# A two-helix minibinder against an MBL fold metallo-hydrolase

A protein surface of nonpolar side chains edged with charges poses a double problem: a binder must cover the hydrocarbon closely while finding partners for the polar groups it takes out of water. The site studied here, on an MBL fold metallo-hydrolase from Bacteroidota, presented such a mixture across helices, strands and loops. All structures and binding changes below were computed by a model, and none was measured.

Target sequence: MKTVAKDVYHIPLMPRNGINCYIIEGVLIDSGIRSSYKKIAKNVTDVPIHLHALTHAHADHQGCSNEICSQFKVPLYCHEKEVARAESGLATKDYPASQGMIAKFQQKHWAGKGQEVSKHLKKMITLKVLEYLKPQDMLMVISHFLEKKMVC

Starting binder, 70 residues: PSPAELMRRIERAQRARMDVQRQMLRFALRRLLEGGDDDDEDERIVERYMRQDRRLERIIRRLVRRLMAQ

Backbone model:
């Protein structure tokens, strides 16, 4: 778990930041894949939360939402368009037919149990912001470059 | 400018960029925690932050290219 700023934490769940979640001012944003639970739970023990929220209810975002909400006694919020996927756990139902094998793999191995959504949001500016910030290639390149120059 | 000065400018711009990104994320989260729907003003605020971030990205990219050319 990386501290990005006061009360802002990044939890990378796969190499090269392929899957991520965040704790921001006591809110757990996303929950990775089913096997992410142990790592997320350790970090939530260290940095307590009062709310869980999903940007998307796809298999790589909702994998631990049921377990986190049950274990840590926190509600789930998400956009109204995501509620059906979040509550059913059918996280790949909206995949195009051309991705049928990917959908089967992710549903079988990544997607977690459905979780009741306590609040249905009509607009979610947080999703827009997180999708904008998701690319980290420029930040990683610049940080790596600066580290090399400072060592020299 | 010297390589050392270029490095200082890059570092300063990177810190400014991270601060803009943090402010954008805190704003969006505050709106989520308040539980209301976003409005047109909220979208304008986020777009202003995104413009600031893109401006800083372009500055950093130009400075990195100048440093690598030395």
């Amino acid at each position: 778990m990386k501290t990005v700023a006061k009360d802002v934490y990044h939890i990378p769940l796969m190499p090269r930041n392929g899957i991520n979640c965040y704790i921001i001012e006591g809110v757990l944003i996303d929950s990775g894949i089913r096997s992410s639970y142990k790592k997320i739970a350790k970090n939530v023990t260290d940095v307590p939360i009062h709310l869980h929220a999903l940007t998307h209810a796809h298999a790589d975002h909702q994998g631990c939402s049921n377990e986190i909400c049950s274990q840590f006694k926190v509600p789930l919020y998400c956009h109204e368009k995501e509620v059906a996927r979040a509550e059913s756990g059918l996280a790949t139902k909206d995949y195009p037919a051309s991705q049928g094998m990917i959908a089967k793999f992710q549903q079988k191995h990544w997607a977690g149990k459905g979780q009741e959504v306590s609040k249905h949001l009509k607009k979610m500016i947080t999703l827009k912001v997180l999708e904008y910030l998701k690319p980290q290639d420029m930040l990683m390149v610049i940080s790596h470059f600066l580290e090399k120059k400072m060592v020299c | 400018p010297s390589p050392a000065e270029l490095m200082r400018r890059i570092e300063r711009a990177q810190r400014a960029r991270m601060d803009v990104q943090r402010q954008m994320l805190r704003f969006a989260l505050r709106r989520l925690l308040e539980g209301g729907d976003d409005d047109d003003e909220d979208e304008r605020i986020v777009e202003r932050y995104m413009r600031q971030d893109r401006r800083l990205e372009r500055i950093i990219r130009r400075l990195v290219r100048r440093l690598m050319a030395q």

The binder consisted of two helices joined by a loop. Each step introduced a pair of mutations into the reference, meaning the best design so far. Because the mutations came together, their separate effects could only be inferred.

## 1. Gln14→Asn + Ala16→Ile

In the binder's first helix, Gln14 grazed target Leu139 and Ile142, while Ala16 had no lasting contact. The variant was predicted to be the stronger binder and became the reference. Asn14 hydrogen-bonded to target Ser143, and binder Leu25 and Arg31 gained packing against target Val8 and Ile125, respectively. The shorter amide may have suited the serine, although Ile16, still out of contact, could have helped indirectly.

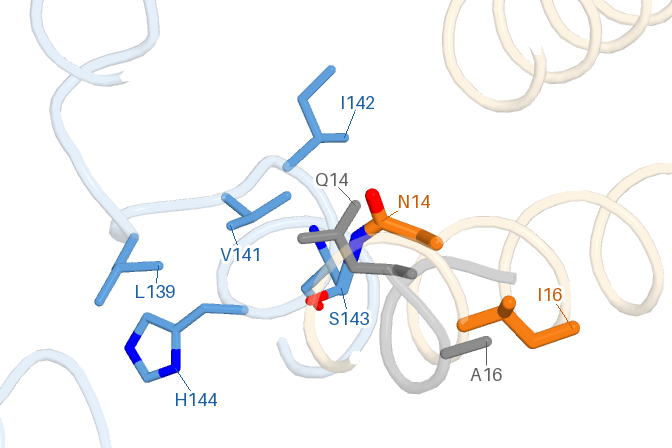
Gln14→Asn + Ala16→Ile near target Leu139, Ile142 and Ser143, with old side chains gray, new ones orange and target residues blue. Throughout, dashed lines are the polar contacts of just the one model drawn; the text counts only contacts that most of the models share.

## 2. Arg26→Ser + Arg54→Ser

Binder Arg26, in the first helix, formed a salt bridge with target Glu25; Arg54, in the second, only brushed target Tyr132. The change decreased predicted affinity and was dropped. The model found no reliable binding arrangement. Serine has neither arginine's charge nor its reach, so loss of the salt bridge was a plausible cause.

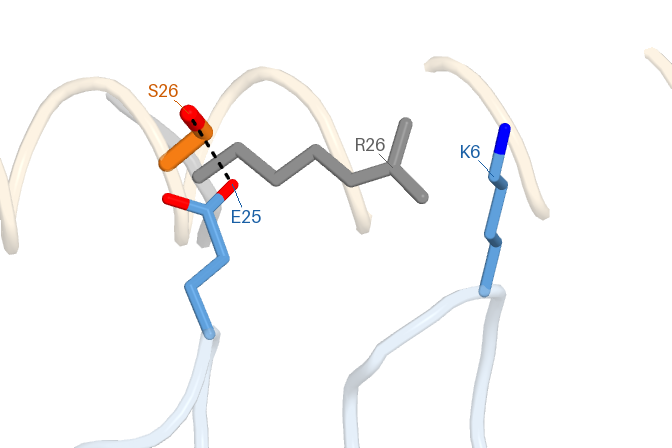
Arg26→Ser beside target Lys6 and Glu25.

## 3. Arg26→Glu + Met50→Phe

Binder Arg26 paired with target Glu25, while Met50, in the second helix, lay against target Lys128, Val129 and Tyr132. These mutations lowered computed affinity sharply, and the complex could not be modelled with confidence. Glu26 would have set one carboxylate against another, and a rigid phenyl ring may have fitted poorly where methionine could bend.

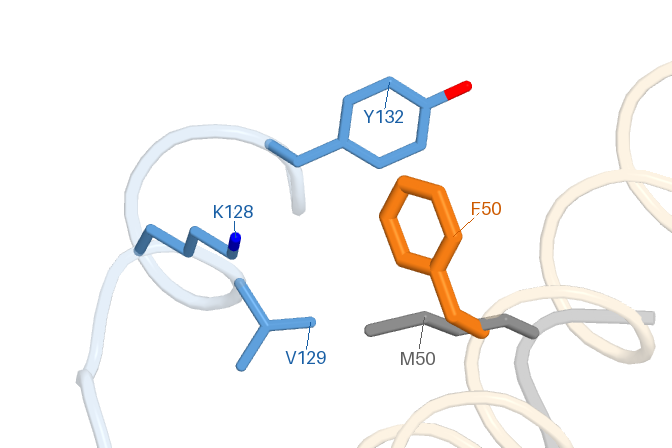
Met50→Phe among target Lys128, Val129 and Tyr132.

## 4. Ala28→Ile + Leu33→Gln

In the first helix, binder Ala28 nestled against target Ile125, Thr126 and Val129, its backbone hydrogen-bonded to Thr126. Binder Leu33 touched target Val27 and made a backbone hydrogen bond to Lys119. Per the model, the pair severely impaired recognition. No dependable structure emerged, but such a close approach probably left little room for a branched side chain at position 28.

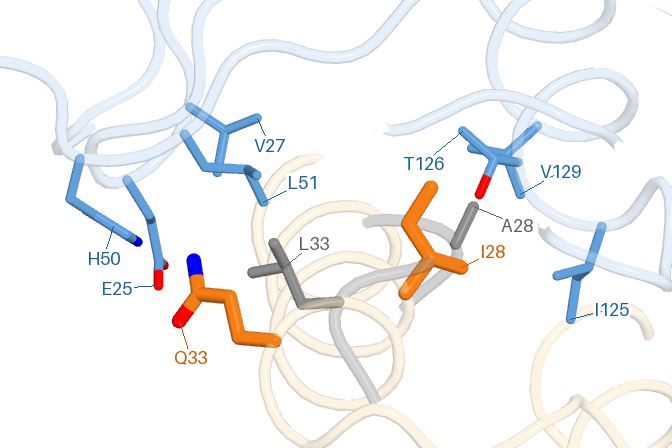
Ala28→Ile + Leu33→Gln near target Val27, His50, Ile125, Thr126 and Val129.

## 5. Leu29→Ile + Leu33→Glu

One helical turn apart, binder Leu29 and Leu33 rested on the target's strand residues Ile24 and Val27, respectively. The variant was predicted to associate more readily than the reference, which it replaced. Ile29 contacted target Ile24, Glu25 and Val27. Glu33 kept the Val27 contact and hydrogen-bonded to target His50, while binder Leu32 gained target Tyr77. A carboxylate seemed well suited to this edge, where histidine offered a polar partner.

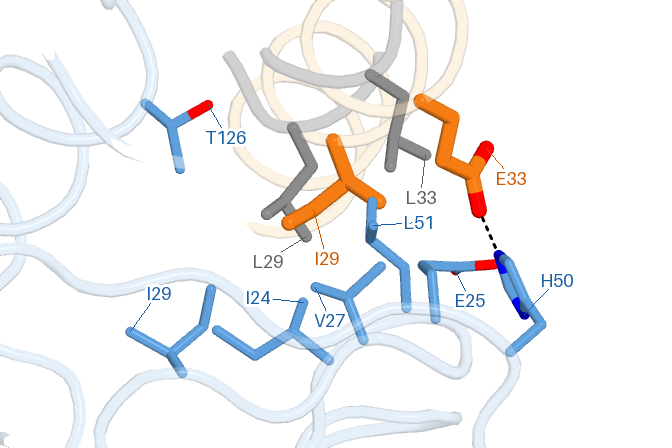
Leu29→Ile + Leu33→Glu beside target Ile24, Glu25, Val27 and His50.

## 6. Ala28→Tyr + Asp38→Gln

Binder Ala28 sat against target Thr126 and Val129. Asp38, in the binder's loop, touched target Lys123 and hydrogen-bonded to the backbone of Ile125. In the model, the variant behaved as a badly compromised binder, with no trustworthy placement. Tyrosine, like isoleucine before it, was probably too large for position 28, and Gln38 may also have disturbed the loop's hydrogen bond.

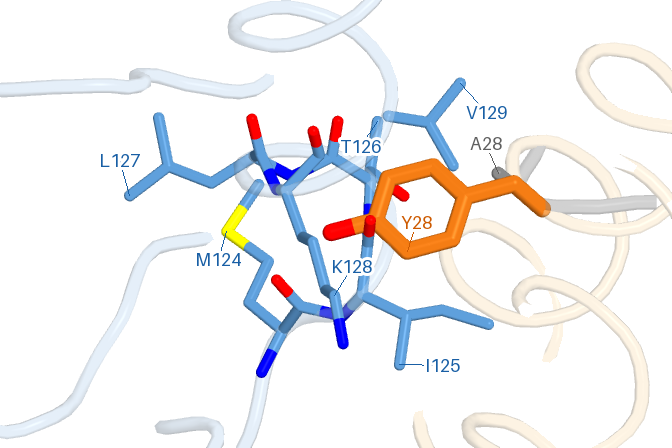
Ala28→Tyr, overlaid on the reference's pose, near target Ile125, Thr126 and Val129.

## 7. Asp42→Ala + Glu47→Gly

In the binder's second helix, Asp42 leaned on target Ile125 and Glu47 formed a salt bridge with target Lys128. The variant was predicted to be the weaker binder and was set aside. Neither new residue held a contact, and binder Asp38 lost its hydrogen bond to target Ile125. Removing two acids near the target's lysines probably reduced attraction, and glycine may have loosened the helix.

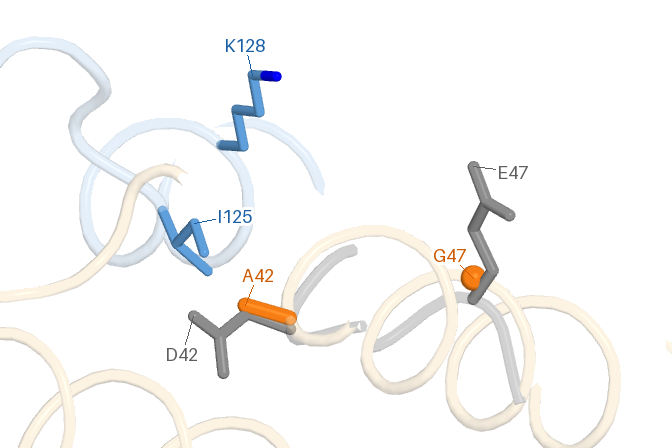
Asp42→Ala + Glu47→Gly opposite target Ile125 and Lys128.

## 8. Ile10→Val + Leu25→Val

Along the first helix, binder Ile10 touched target Phe145, and Leu25 reached into a cluster of target Val8, Ile24, Val129 and Leu133. Shortening both decreased predicted affinity. Val10 lost its contact, and Val25 retained only target Ile24. Valine was nonpolar enough but apparently too short to span these spaces.

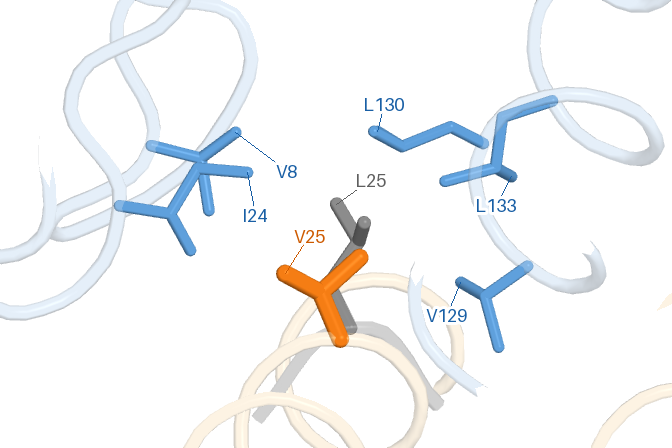
Leu25→Val among target Val8, Ile24, Val129 and Leu133.

## 9. Pro3→Ala + Glu11→Arg

Near the binder's N-terminus, neither Pro3 nor Glu11 had a persistent partner. The mutations left computed affinity about the same and were not kept. Ala3 remained out of contact, while Arg11 reached target Met150. Binder Ile10 and Met18 lost their packing on target Phe145 and Ile142, so gains and losses may have cancelled.

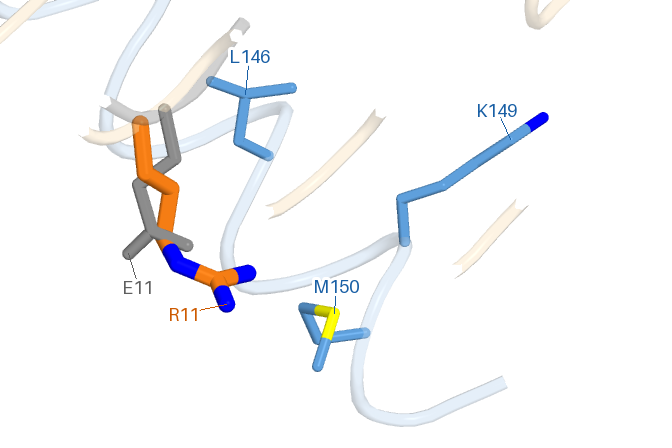
Glu11→Arg near target Leu146, Lys149 and Met150.

## 10. Gly36→Arg + Arg66→Gln

Gly36, in the binder's loop, skimmed target Leu121; Arg66, late in the second helix, had no stable contact. Per the model, the pair enhanced recognition, and the variant became the reference. The new residues' contacts were essentially unchanged and did not explain the gain. Elsewhere, binder Leu25 reached target Met138 and binder Asp38 formed a backbone-to-backbone hydrogen bond with target Lys123, suggesting a small shift in seating.

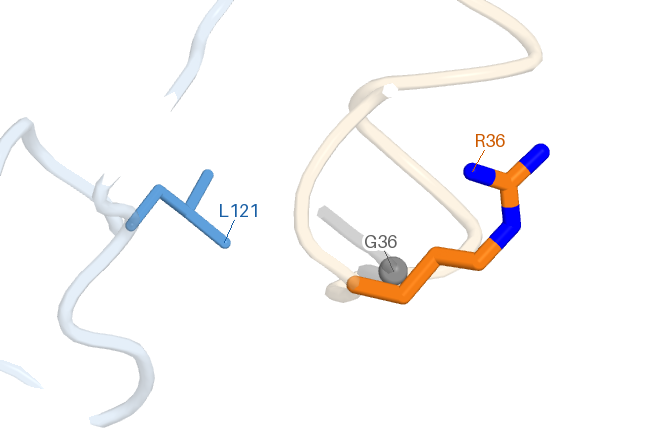
Gly36→Arg beside target Leu121.

## 11. Asn14→Phe + Arg31→Gln

In this reference's first helix, Asn14 lay against target Ile142 and Arg31 against target Ile125. The variant was predicted to associate far less readily. Both new residues kept those partners, but binder Met18, Met24 and Leu25 lost target Leu139, Leu133 and Met138, respectively. The bulky ring may have displaced the helix, though an effect of Gln31 could not be excluded.

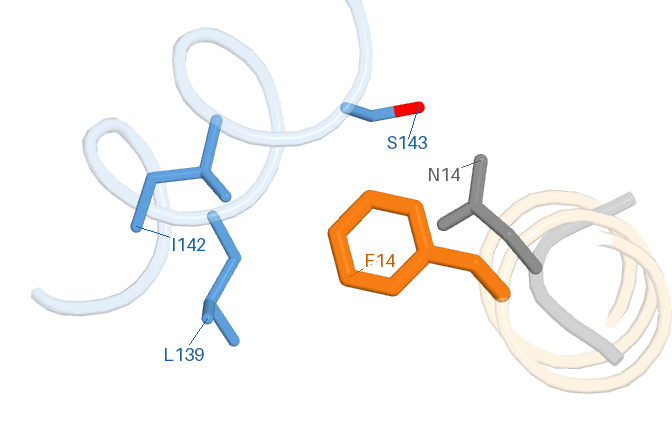
Asn14→Phe near target Leu139, Ile142 and Ser143.

## 12. Ile29→Leu + Glu33→Arg

Binder Ile29 covered target Ile24, Glu25 and Val27, and Glu33 hydrogen-bonded to target His50. The modelled variant behaved as a much poorer binder. Leu29 kept those contacts and added target Thr126, but Arg33 touched His50 without the hydrogen bond, and packing on target Val129, Leu133 and Met138 thinned. Since earlier references had carried Leu29, the charge reversal was the likelier cause.

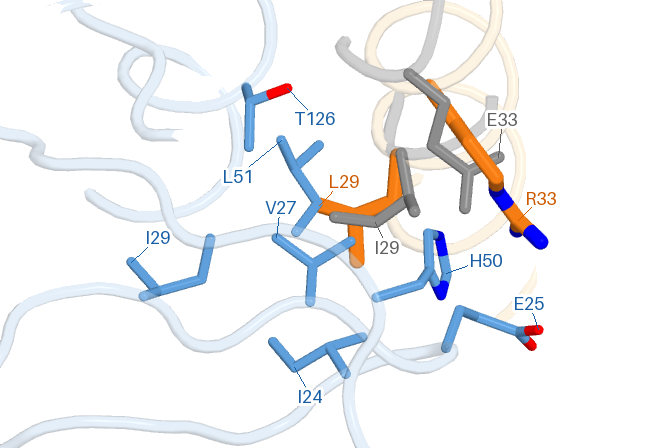
Ile29→Leu + Glu33→Arg beside target Ile24, Val27, His50 and Thr126.

## 13. Leu32→Ala + Leu67→Ile

Binder Leu32, near the end of the first helix, packed against target Leu51 and Tyr77. Leu67, near the C-terminus, touched target Lys149 and hydrogen-bonded to it through the backbone. The variant was predicted to be much the weaker binder, and its position on the target was uncertain. Alanine probably left leucine's pocket underfilled; the contribution of Ile67 was unclear.

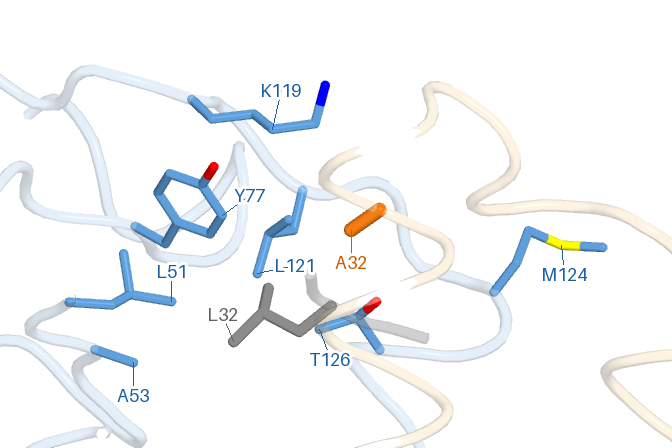
Leu32→Ala among target Leu51, Tyr77, Leu121 and Met124.

## 14. Glu47→Asp + Arg54→Pro

In the second helix, binder Glu47 paired with target Lys128, and Arg54 lay at the fringe of target Tyr132. The change greatly decreased predicted affinity, leaving no convincing model of the complex. Aspartate preserved the charge but may have fallen short of the lysine. Proline, lacking a backbone NH, was also likely to disrupt the helix.

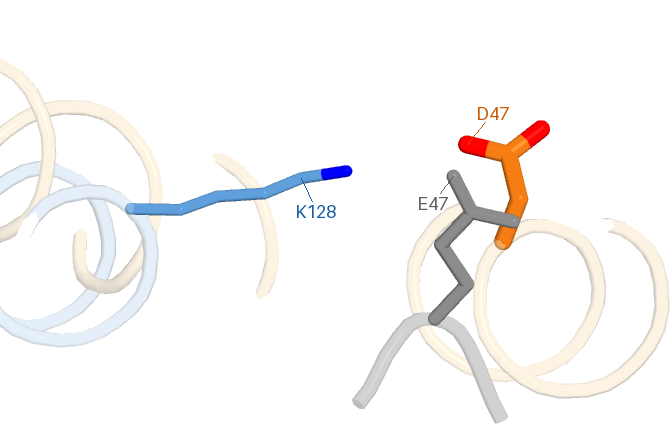
Glu47→Asp, overlaid on the reference's pose, opposite target Lys128.

## 15. Leu32→Phe + Glu33→Gln

Binder Leu32 occupied the pocket at target Leu51 and Tyr77, next to the hydrogen bond from Glu33 to target His50. These mutations lowered computed affinity steeply. Yet Phe32 added target Ala53 and Leu121, and Gln33 hydrogen-bonded to both His50 and the backbone of target Glu25. Binder Met24 and Leu25, however, lost target Leu133 and Met138. The ring may have been accommodated at the expense of central packing, or the missing charge may have mattered.

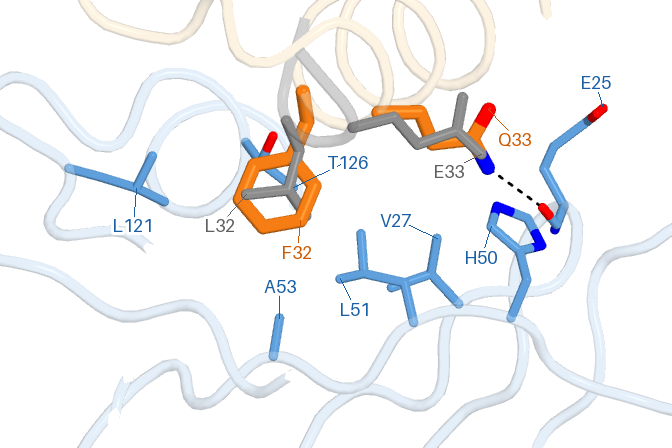
Leu32→Phe + Glu33→Gln near target Glu25, His50, Leu51, Ala53 and Leu121.

## 16. Arg22→Gln + Leu25→Gln

Midway along the first helix, binder Arg22 lay over target Ala5 and Lys6, while Leu25 filled the nonpolar cluster around target Ile24, Val129 and Leu133. Per the model, the pair greatly impaired recognition, and no firm binding geometry was found. Burying an amide among hydrocarbons at position 25 would have cost hydration with little in return.

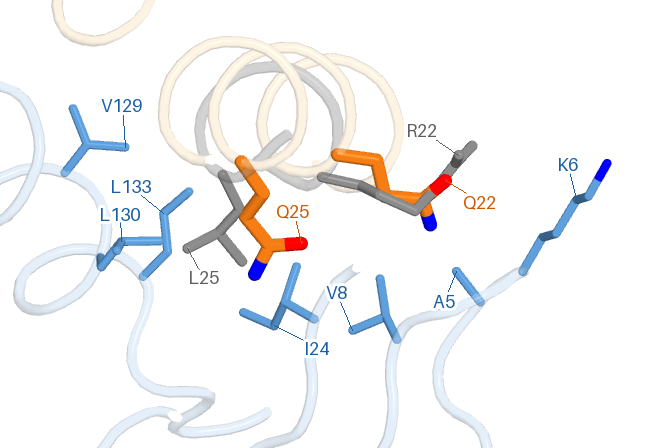
Arg22→Gln + Leu25→Gln near target Ala5, Lys6, Ile24, Val129 and Leu133.

## 17. Asp39→Thr + Leu67→Glu

Asp39, in the binder's loop, made glancing contact with target Lys123, and Leu67 rested against target Lys149. The variant was predicted to associate more readily and became the reference. Thr39 remained marginal, whereas Glu67 formed a salt bridge with Lys149. Binder Met7 also gained target Phe145 and Leu146, and binder Leu32 gained target Met124. The ion pair plausibly helped secure the end where the binder's termini met.

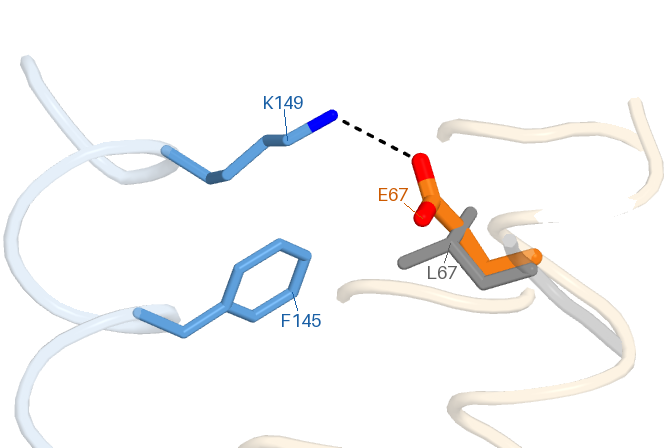
Leu67→Glu beside target Phe145 and Lys149.

## 18. Leu32→Trp + Arg54→Glu

Binder Leu32 now contacted target Leu51, Tyr77 and Met124, while Arg54 still only brushed target Tyr132. The variant behaved as a severely compromised binder in the model. Trp32 kept Tyr77 but exchanged the other partners for target Leu121, and binder Met24 and Leu25 lost target Leu133 and Val8. As with phenylalanine, the pocket seemed unable to accept a ring without disturbing the helix. Glu54 stayed peripheral, though its reversed charge may have contributed.

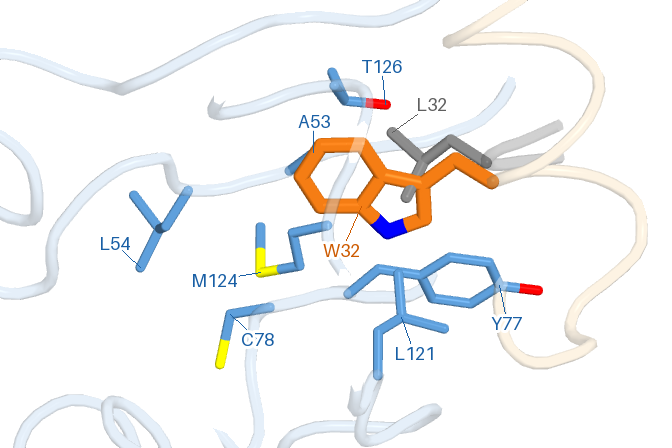
Leu32→Trp among target Ala53, Tyr77, Leu121 and Met124.

## 19. Arg22→Gly + Gly35→Tyr

Binder Arg22 packed against target Lys6, and Gly35, at the start of the loop, passed close to target Tyr77, Lys119 and Leu121. The variant was predicted to be by far the weaker binder. Gly22 and Tyr35 only grazed target Ala5 and Lys119, respectively, and binder Leu32 lost target Leu51 and Tyr77. Adding glycine to the helix while removing it from the turn may have unsettled both.

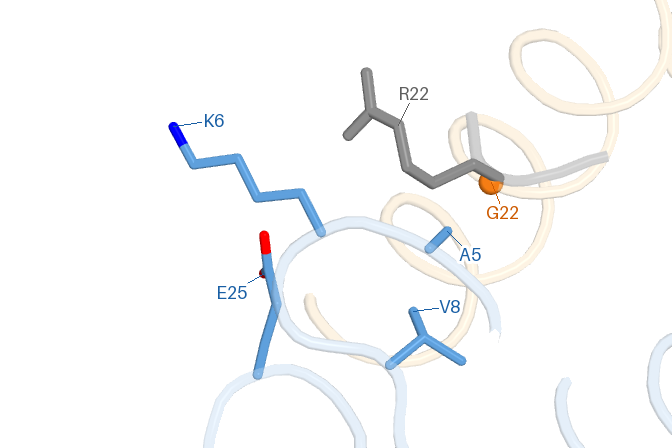
Arg22→Gly near target Ala5, Lys6, Val8 and Glu25.

## The resulting design

The best design came from step 17 and carried Gln14→Asn + Ala16→Ile + Leu29→Ile + Leu33→Glu + Gly36→Arg + Asp39→Thr + Arg66→Gln + Leu67→Glu. It was predicted to bind far better than the starting design, with a confidently modelled interface.

Final binder: PSPAELMRRIERANRIRMDVQRQMLRFAIRRLEEGRDDTDEDERIVERYMRQDRRLERIIRRLVRQEMAQ

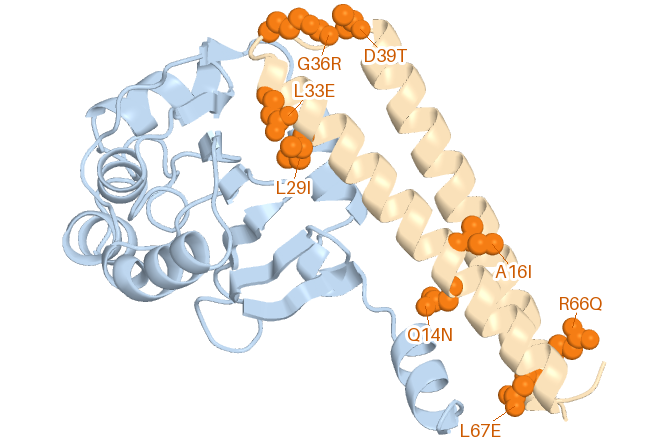
The whole final complex, with the target pale blue, the binder pale orange and side chains that differ from the start as orange spheres.

## What the predictions favored

The predictions favored a closely fitted nonpolar face on the binder's first helix. Leucine suited position 25, among target Val8, Ile24, Val129, Leu133 and Met138, and position 32, against target Leu51, Tyr77 and Met124. Between them, position 28 appeared to need alanine's small size, and isoleucine served well at 29. Binder Met24 and Met50 extended the packing to target Tyr132.

Around this core, the favored designs placed complementary polar groups: binder Arg26 near target Glu25, Glu33 at target His50, Asp38 against the backbone of target Ile125, and Glu47 and Glu67 opposite target Lys128 and Lys149.

Within the limits of paired mutations, the predictions argued against bulk at binder position 28, shorter or polar residues at 25, alanine or aromatic rings at 32, charge reversal at 26 or 33, shortening Glu47, and glycine or proline within the helices. Additional local contacts were not enough when the central packing was lost.